The target is an HMA (heavy-metal-associated) domain-containing protein from Pseudomonadota, possibly just one domain of it.

Target sequence: MKIEILDIAGPITAEAAEAAGARLKALQGVQHVSFFDAPASLHARLEDIAPTRAELVAVLEQAGVRVEAPRHPHASGSCCGGCGS

Starting nanobody binder: QVQLQESGGGLVQAGGSLRLSCAASGSFSSILQTGWYRQAPGKQRELLASIYIGGRTAYADSVKDRFTISRDNAKNTVYLQINSLKPEDTAVYYCNSAIFDRGGALESYWGQGTQVTVSS

The two are predicted to dock like this:
Amino acid sequence: MKIEILDIAGPITAEAAEAAGARLKALQGVQHVSFFDAPASLHARLEDIAPTRAELVAVLEQAGVRVEAPRHPHASGSCCGGCGS
Amino acid sequence: QVQLQESGGGLVQAGGSLRLSCAASGSFSSILQTGWYRQAPGKQRELLASIYIGGRTAYADSVKDRFTISRDNAKNTVYLQINSLKPEDTAVYYCNSAIFDRGGALESYWGQGTQVTVSS
Repeated sequence: MKIEILDIAGPITAEAAEAAGARLKALQGVQHVSFFDAPASLHARLEDIAPTRAELVAVLEQAGVRVEAPRHPHASGSCCGGCGS
Repeated sequence: QVQLQESGGGLVQAGGSLRLSCAASGSFSSILQTGWYRQAPGKQRELLASIYIGGRTAYADSVKDRFTISRDNAKNTVYLQINSLKPEDTAVYYCNSAIFDRGGALESYWGQGTQVTVSS
């Protein structure tokens, strides 16, 4: 089980955040989605079989929610050496 | 409006194979993702395999060497090939699809389930 953090570009209303979270929860492997508003982000709790970050972002963009590029993608193993994609 | 219909289950001897089908029908825009689950009596439903609209597949470790998910876009049908079946694979198998309706809403739908029974 892991958490994917989707930082939202720009301001978002609570209604839009709730709708975006509901869209993500329709996907297999997304157990729970929480909205945090300072800074604006959606946190998706993911099972082992789950959408990739790119798939989650695509769903959000279809709902009109822009997601910032990921912060350092390597939260789980390296201090700063794995700077990729 | 949208219906998922599973088929292909049945009774099979251990070591045998089945191909399950999940056919989508009704009024919808597109199918984003389809997954296969199973639930044995007294157990929780478990996700076995998933296929995304772009063709990416994923499998639970417990089945990855024996199960293969695939899709026929022309028929709006997703298949689960289940090989080398064991008695512990006995369960009701369900498909679930995340589907965009014509209004742009994304919703998930379940099929009715198909029974797979593996005898030794």

The site comprises the target's helical residues R23, A26, E55, V59 and Q62, and its loop residues L27, Q28, G29, E47, I49, A50, P51 and T52. Numbering is sequential along each chain and follows no antibody scheme. All structures and binding outcomes here are computed, not measured.

At the start, binder residues Q33, G35, S50 and N96 hydrogen-bond to target Q28, while binder R56 forms a salt bridge with target E55. Every mutation is in the binder and is made on the running best.

## Step 1: Y52F and E107A

True or false: Y52F with E107A would boost predicted affinity for the target.

Result: True, predicted affinity rises, and this becomes the running best. In CDR2, Y52 rests against target E55, while F52 also meets P51. In CDR3, E107 has no stable contact and A107 grazes target A26. Losing the hydroxyl or the charge could each help.

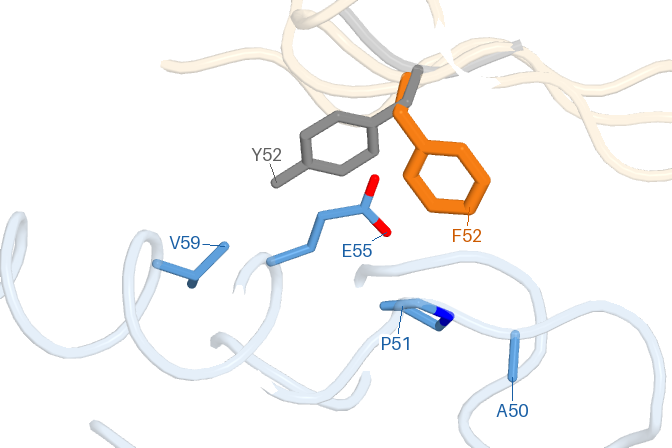
Y52F near target A50, P51, E55 and V59, with the old side chain gray, the new one orange and the target blue. Throughout, dashed lines are the polar contacts of just the one model drawn; the discussion ignores those that don't recur across predictions.

## Step 2: A105S and A107V

Could A105S with A107V weaken the interaction?

Result: Unlikely; it is predicted to stay similar, so neither is kept. These CDR3 alanines only brush target R23 and A26, respectively, and their replacements make no lasting contact. Such faint touches seem to matter little.

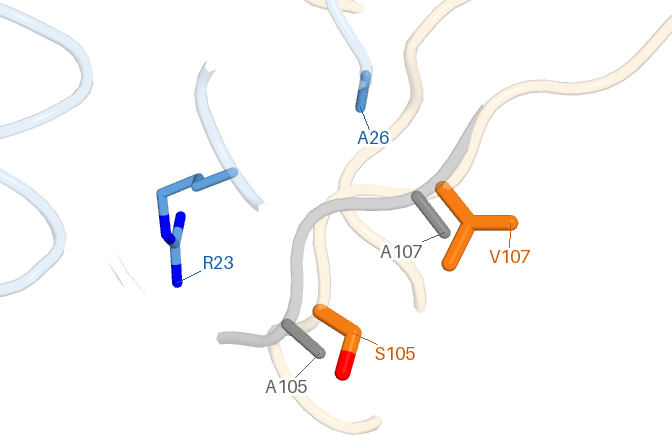
A105S and A107V with target R23 and A26.

## Step 3: A98G

Is complex formation favored or disfavored by A98G?

Result: Disfavored in the model, so A98 stays. Its methyl group in CDR3 lightly touches target A26, L27 and Q28, whereas glycine holds no contact. Binder L47 also leaves Q28, though binder A58 gains target I49. The methyl may fill a small space or steady the loop.

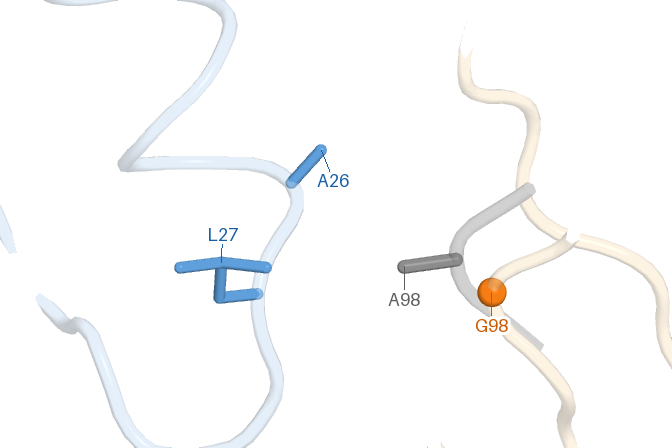
A98G beside target A26 and L27.

## Step 4: A105W and S108F

How does the A105W, S108F variant fare against the running best?

Result: Far worse in the prediction, and it is dropped. The small CDR3 residues A105 and S108 skim target R23 and A26, respectively. With both enlarged to aromatics, no reliable binding arrangement emerges. Crowding is plausible, but either could be responsible.

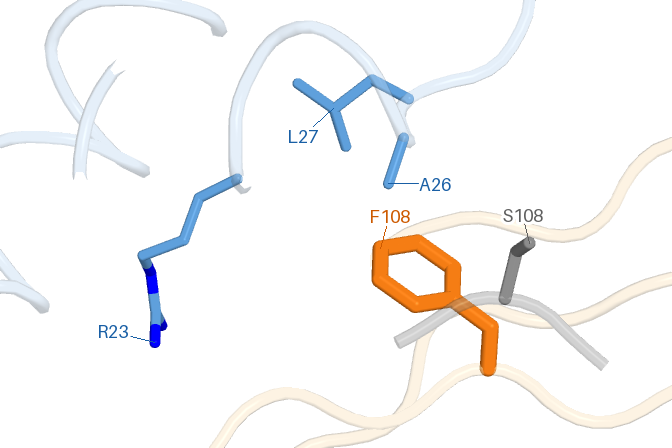
S108F with target R23, A26 and L27.

## Step 5: Y59P

True or false: Y59P would raise computed affinity.

Result: False; computed affinity falls, and Y59 stays. Both residues at this CDR2 position just reach target I49. Binder I53 gains target E55, but binder G35 loses its backbone hydrogen bond to target Q28 and L47 its packing there. Proline may distort the supporting strand.

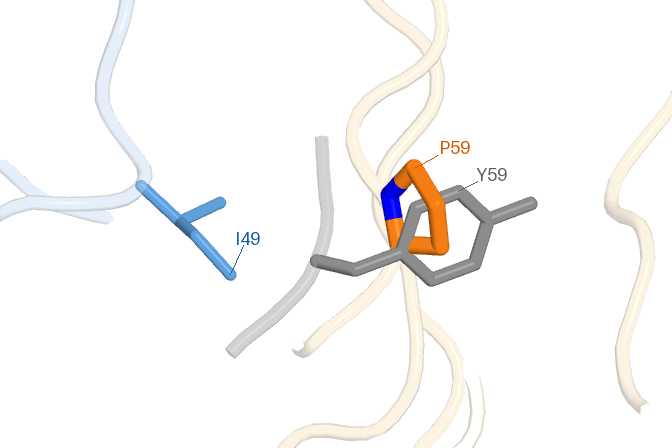
Y59P beside target I49.

## Step 6: T34I and L106D

Could T34I with L106D weaken the interaction?

Result: Yes, weakening is predicted, and both are discarded. CDR1 position 34 grazes target Q28 either way. L106 in CDR3 lies against target R23 and A26, and aspartate gives up that packing. Binder A98 and F100 gain target L27 and R23, respectively, apparently without compensating.

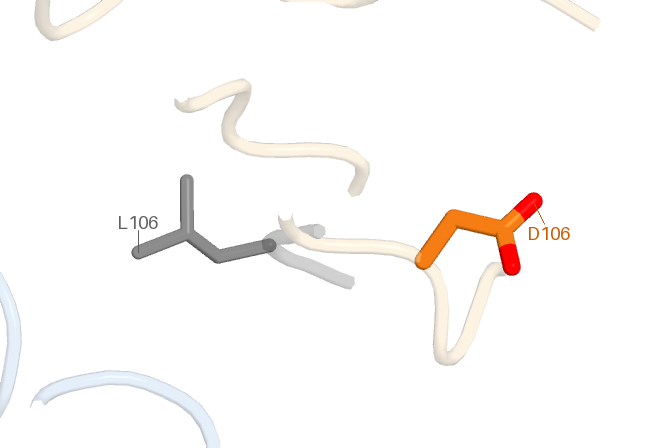
L106D, with the old binder laid onto the new pose and no target residue close enough to draw.

## Step 7: F100Y

Is complex formation favored or disfavored by F100Y?

Result: Strongly favored in the model, making this the running best. Both CDR3 rings lean on target Q62. A hydroxyl might suit those polar surroundings, but no new hydrogen bond appears, and the contacts leave the large gain unexplained.

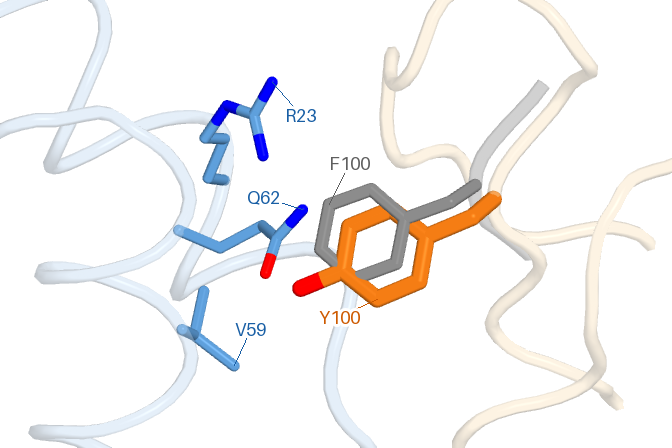
F100Y near target R23, V59 and Q62.

## Step 8: S97G and Y100S

How does the S97G, Y100S variant compare with the running best?

Result: It is predicted to fare about equally and is not adopted. CDR3 position 97 stays at the edge of target Q28, while S100 trades packing on target Q62 for a faint touch on R23. Binder A98 replaces L32 against target L27, and binder Q33 and S108 lose contacts. The ring seems dispensable in this pairing.

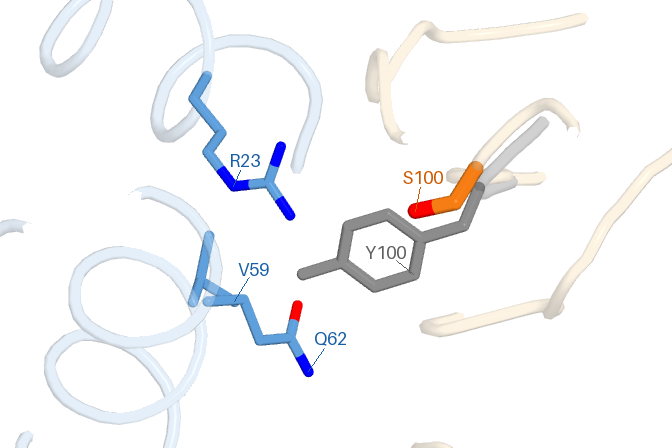
Y100S near target R23, V59 and Q62.

## Step 9: L106D

True or false: L106D alone would improve predicted affinity.

Result: False; predicted affinity drops, so L106 stays. Leucine now covers target R23, A26 and V59, while aspartate keeps no stable contact. Binder G35, L47 and S50 also let go of target Q28, despite gains elsewhere. This patch apparently prefers a nonpolar side chain, even with arginine's positive charge nearby.

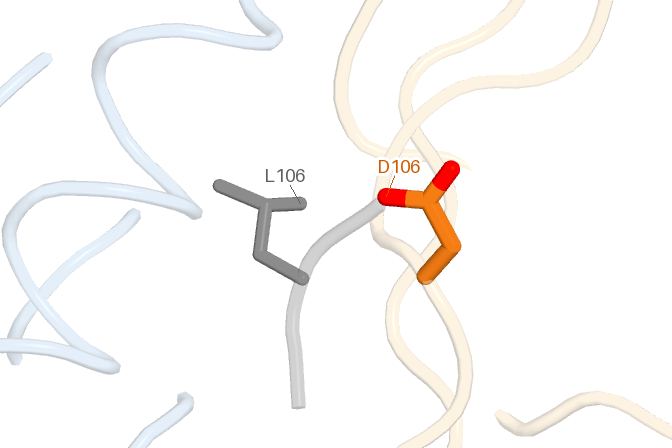
L106D, with the old binder overlaid on the new pose and no target residue near enough to show.

## Step 10: L32F and Y100M

Could L32F with Y100M weaken the interaction?

Result: Unlikely; it should stay similar by prediction, and neither is kept. In CDR1, F32 retains leucine's contact with target L27 and adds V59. M100 meets target Q62 as tyrosine does. Binder Q33 loses a hydrogen bond to target Q28, so gains and losses may cancel.

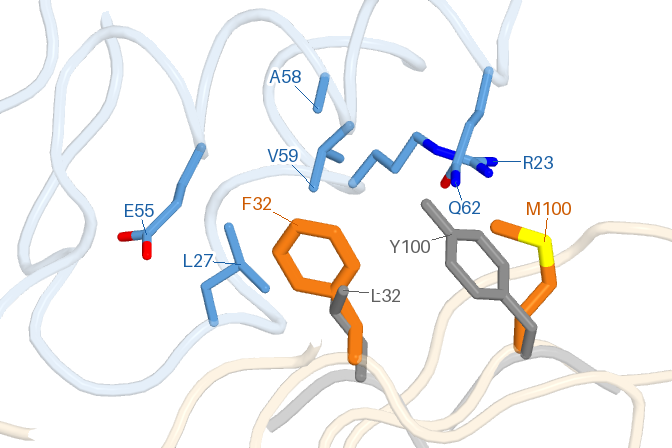
L32F and Y100M with target R23, L27, E55, A58, V59 and Q62.

## Step 11: A98G

With Y100 in place, is complex formation favored or disfavored by A98G?

Result: Strongly disfavored in the model, and A98 remains. Glycine retains only a trace of contact with target Q28, losing A26 and L27. Binder L32 and S108 also come away from target L27 and A26, respectively, which suggests that alanine helps seat its neighbors.

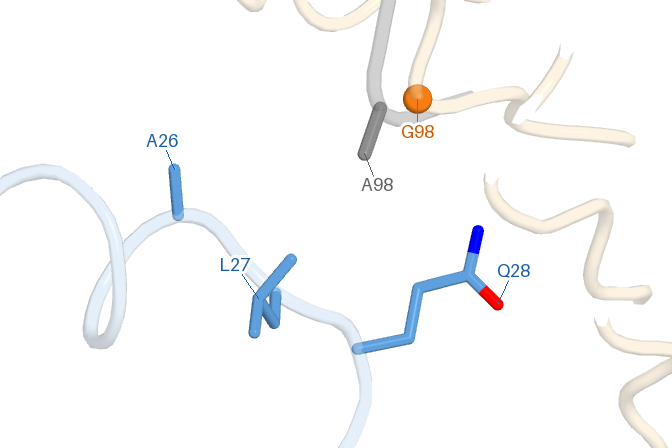
A98G beside target A26, L27 and Q28.

## Step 12: F52Y

How does F52Y fare against the running best?

Result: Worse, as modelled, so F52 stays. Tyrosine keeps the packing on target P51 and E55 and adds a hydrogen bond to the backbone of A50. That bond may not repay the cost of stripping water from the hydroxyl. This isolated reversal suggests Y52F contributed in step 1.

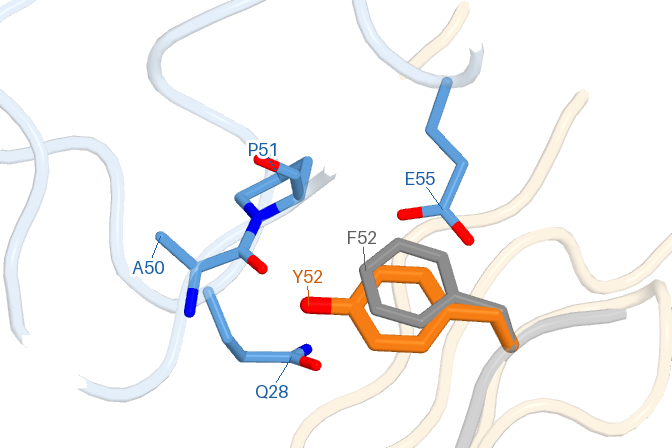
F52Y among target Q28, A50, P51 and E55.

## Step 13: A107W

True or false: A107W would boost predicted affinity.

Result: False; predicted affinity stays level, and A107 is retained. Tryptophan, like alanine, merely brushes target A26, so its extra bulk probably lies outside the interface.

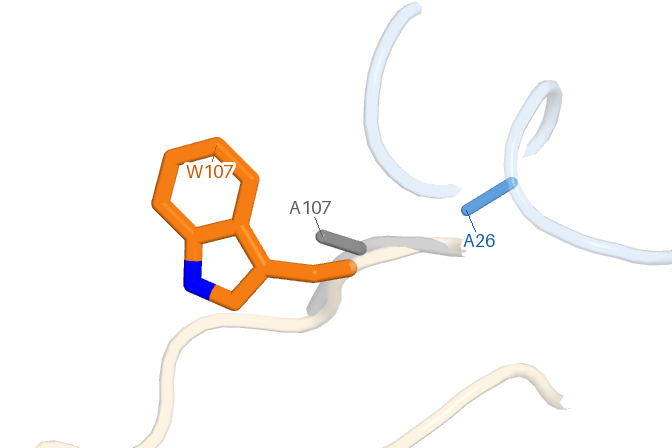
A107W beside target A26.

## Step 14: S97G and S108R

Could S97G with S108R weaken the interaction?

Result: Yes, the model expects it to, and both are dropped. Position 97 still grazes target Q28. R108 keeps serine's packing on target A26, reaches Q28 and hydrogen-bonds to the backbone of A26 and L27. However, binder Q33 loses a hydrogen bond to Q28. Burying arginine's charge or loosening the loop with glycine may outweigh the additions.

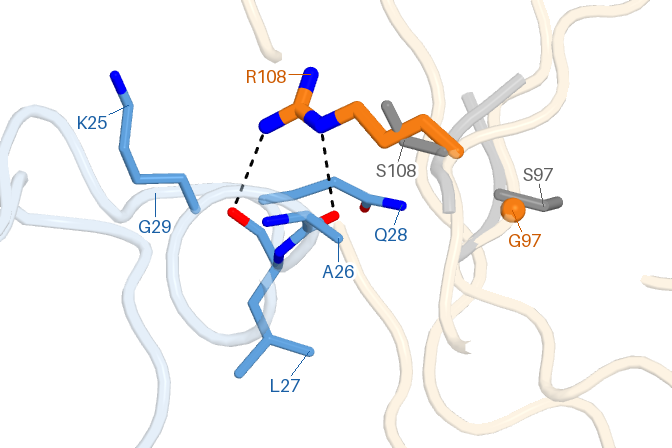
S108R and S97G with target K25, A26, L27, Q28 and G29.

## Step 15: Y100K and L106I

Is complex formation favored or disfavored by Y100K with L106I?

Result: Heavily disfavored in the prediction; neither is kept. K100 gives up packing on target Q62, only skimming it and R23. I106 holds target R23 but loses A26 and V59, and the binder's hold on target Q28 thins. Repulsion between lysine and R23, or isoleucine's different branching, could be responsible.

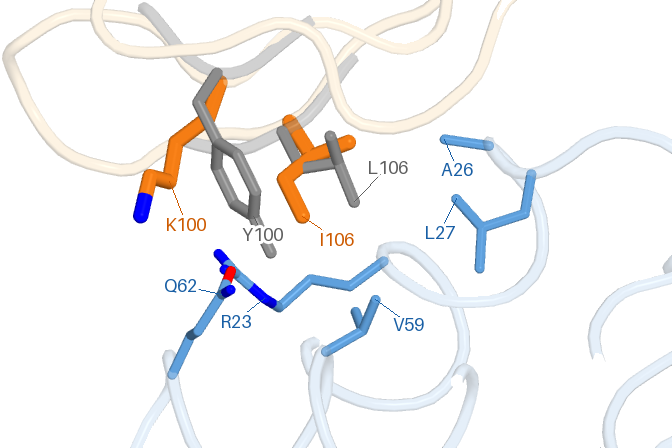
L106I and Y100K with target R23, A26, L27, V59 and Q62.

## Step 16: Y59V and S97W

How does the Y59V, S97W variant fare?

Result: It is predicted to do far worse and is set aside. Binder positions 59 and 97 keep their slight touches on target I49 and Q28, respectively. Binder Q33 loses a hydrogen bond to Q28 and S108 leaves target A26, but these changes hardly explain so large a fall.

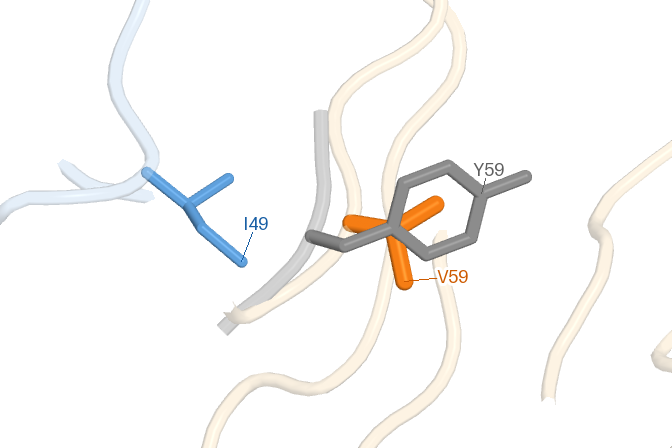
Y59V beside target I49.

## Step 17: Q33R and A58G

True or false: Q33R with A58G would raise computed affinity.

Result: False; computed affinity falls sharply, and both are rejected. Q33 in CDR1 nestles against target L27 and Q28, hydrogen-bonding to the latter, while binder A58 in CDR2 grazes target I49. The variant yields no dependable docking. Arginine may be too large here, though glycine could share the blame.

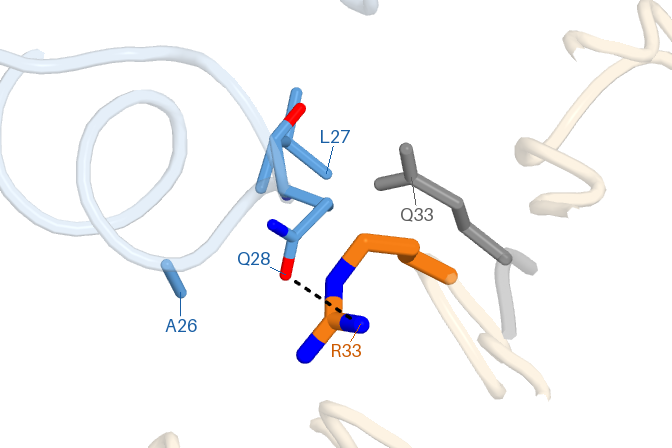
Q33R near target A26, L27 and Q28.

## Step 18: Q33S and I53M

Could Q33S with I53M weaken the interaction?

Result: Unlikely; it is predicted to strengthen it, and this becomes the running best. S33 sheds glutamine's packing and its bond to the target backbone but still hydrogen-bonds to target Q28. In CDR2, M53 reaches target E55, where I53 has no stable contact. Binder F52 spreads onto target I49 and A50, while binder G35 loses its bond to Q28. The smaller serine may let CDR2 settle closer, but neither mutation is tested alone.

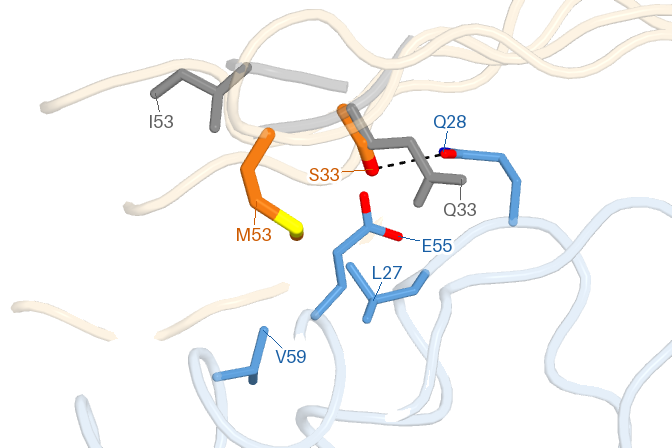
Q33S and I53M with target L27, Q28, E55 and V59.

## The overall best

The step 18 design carries Q33S, Y52F, I53M, F100Y and E107A. It is predicted to bind far better than the start, with a confidently modelled interface.

Final sequence: QVQLQESGGGLVQAGGSLRLSCAASGSFSSILSTGWYRQAPGKQRELLASIFMGGRTAYADSVKDRFTISRDNAKNTVYLQINSLKPEDTAVYYCNSAIYDRGGALASYWGQGTQVTVSS

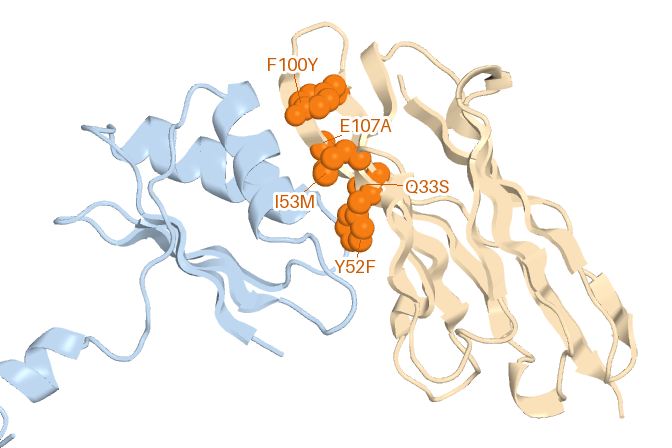
The whole final complex, with the target pale blue, the binder pale orange and side chains that differ from the start as orange spheres.

## What this target wants

The predictions favor surrounding target Q28 with neutral hydrogen-bonding partners, binder S33, S50 and N96, backed by packing from framework Y37 and L47. Along target I49 to E55, they favor phenylalanine over tyrosine at binder position 52, accompanied by M53 and the R56 salt bridge.

Around target R23, A26 and L27, they favor compact nonpolar packing from binder L32, A98 and L106, with a small S108 alongside and a G104 backbone bond to R23. Binder position 100 does much better with tyrosine than phenylalanine, although Y100 is not among the final design's main contacts, and serine and methionine are tolerated in pairs. Position 107 accepts small or large nonpolar residues.

The predictions argue against binder G98, D106 and P59. Bulky residues at binder positions 97, 105 and 108, and positive charges at 33, 100 and 108, are suspect, but only from paired mutations. Extra hydrogen bonds alone do not guarantee better predicted binding.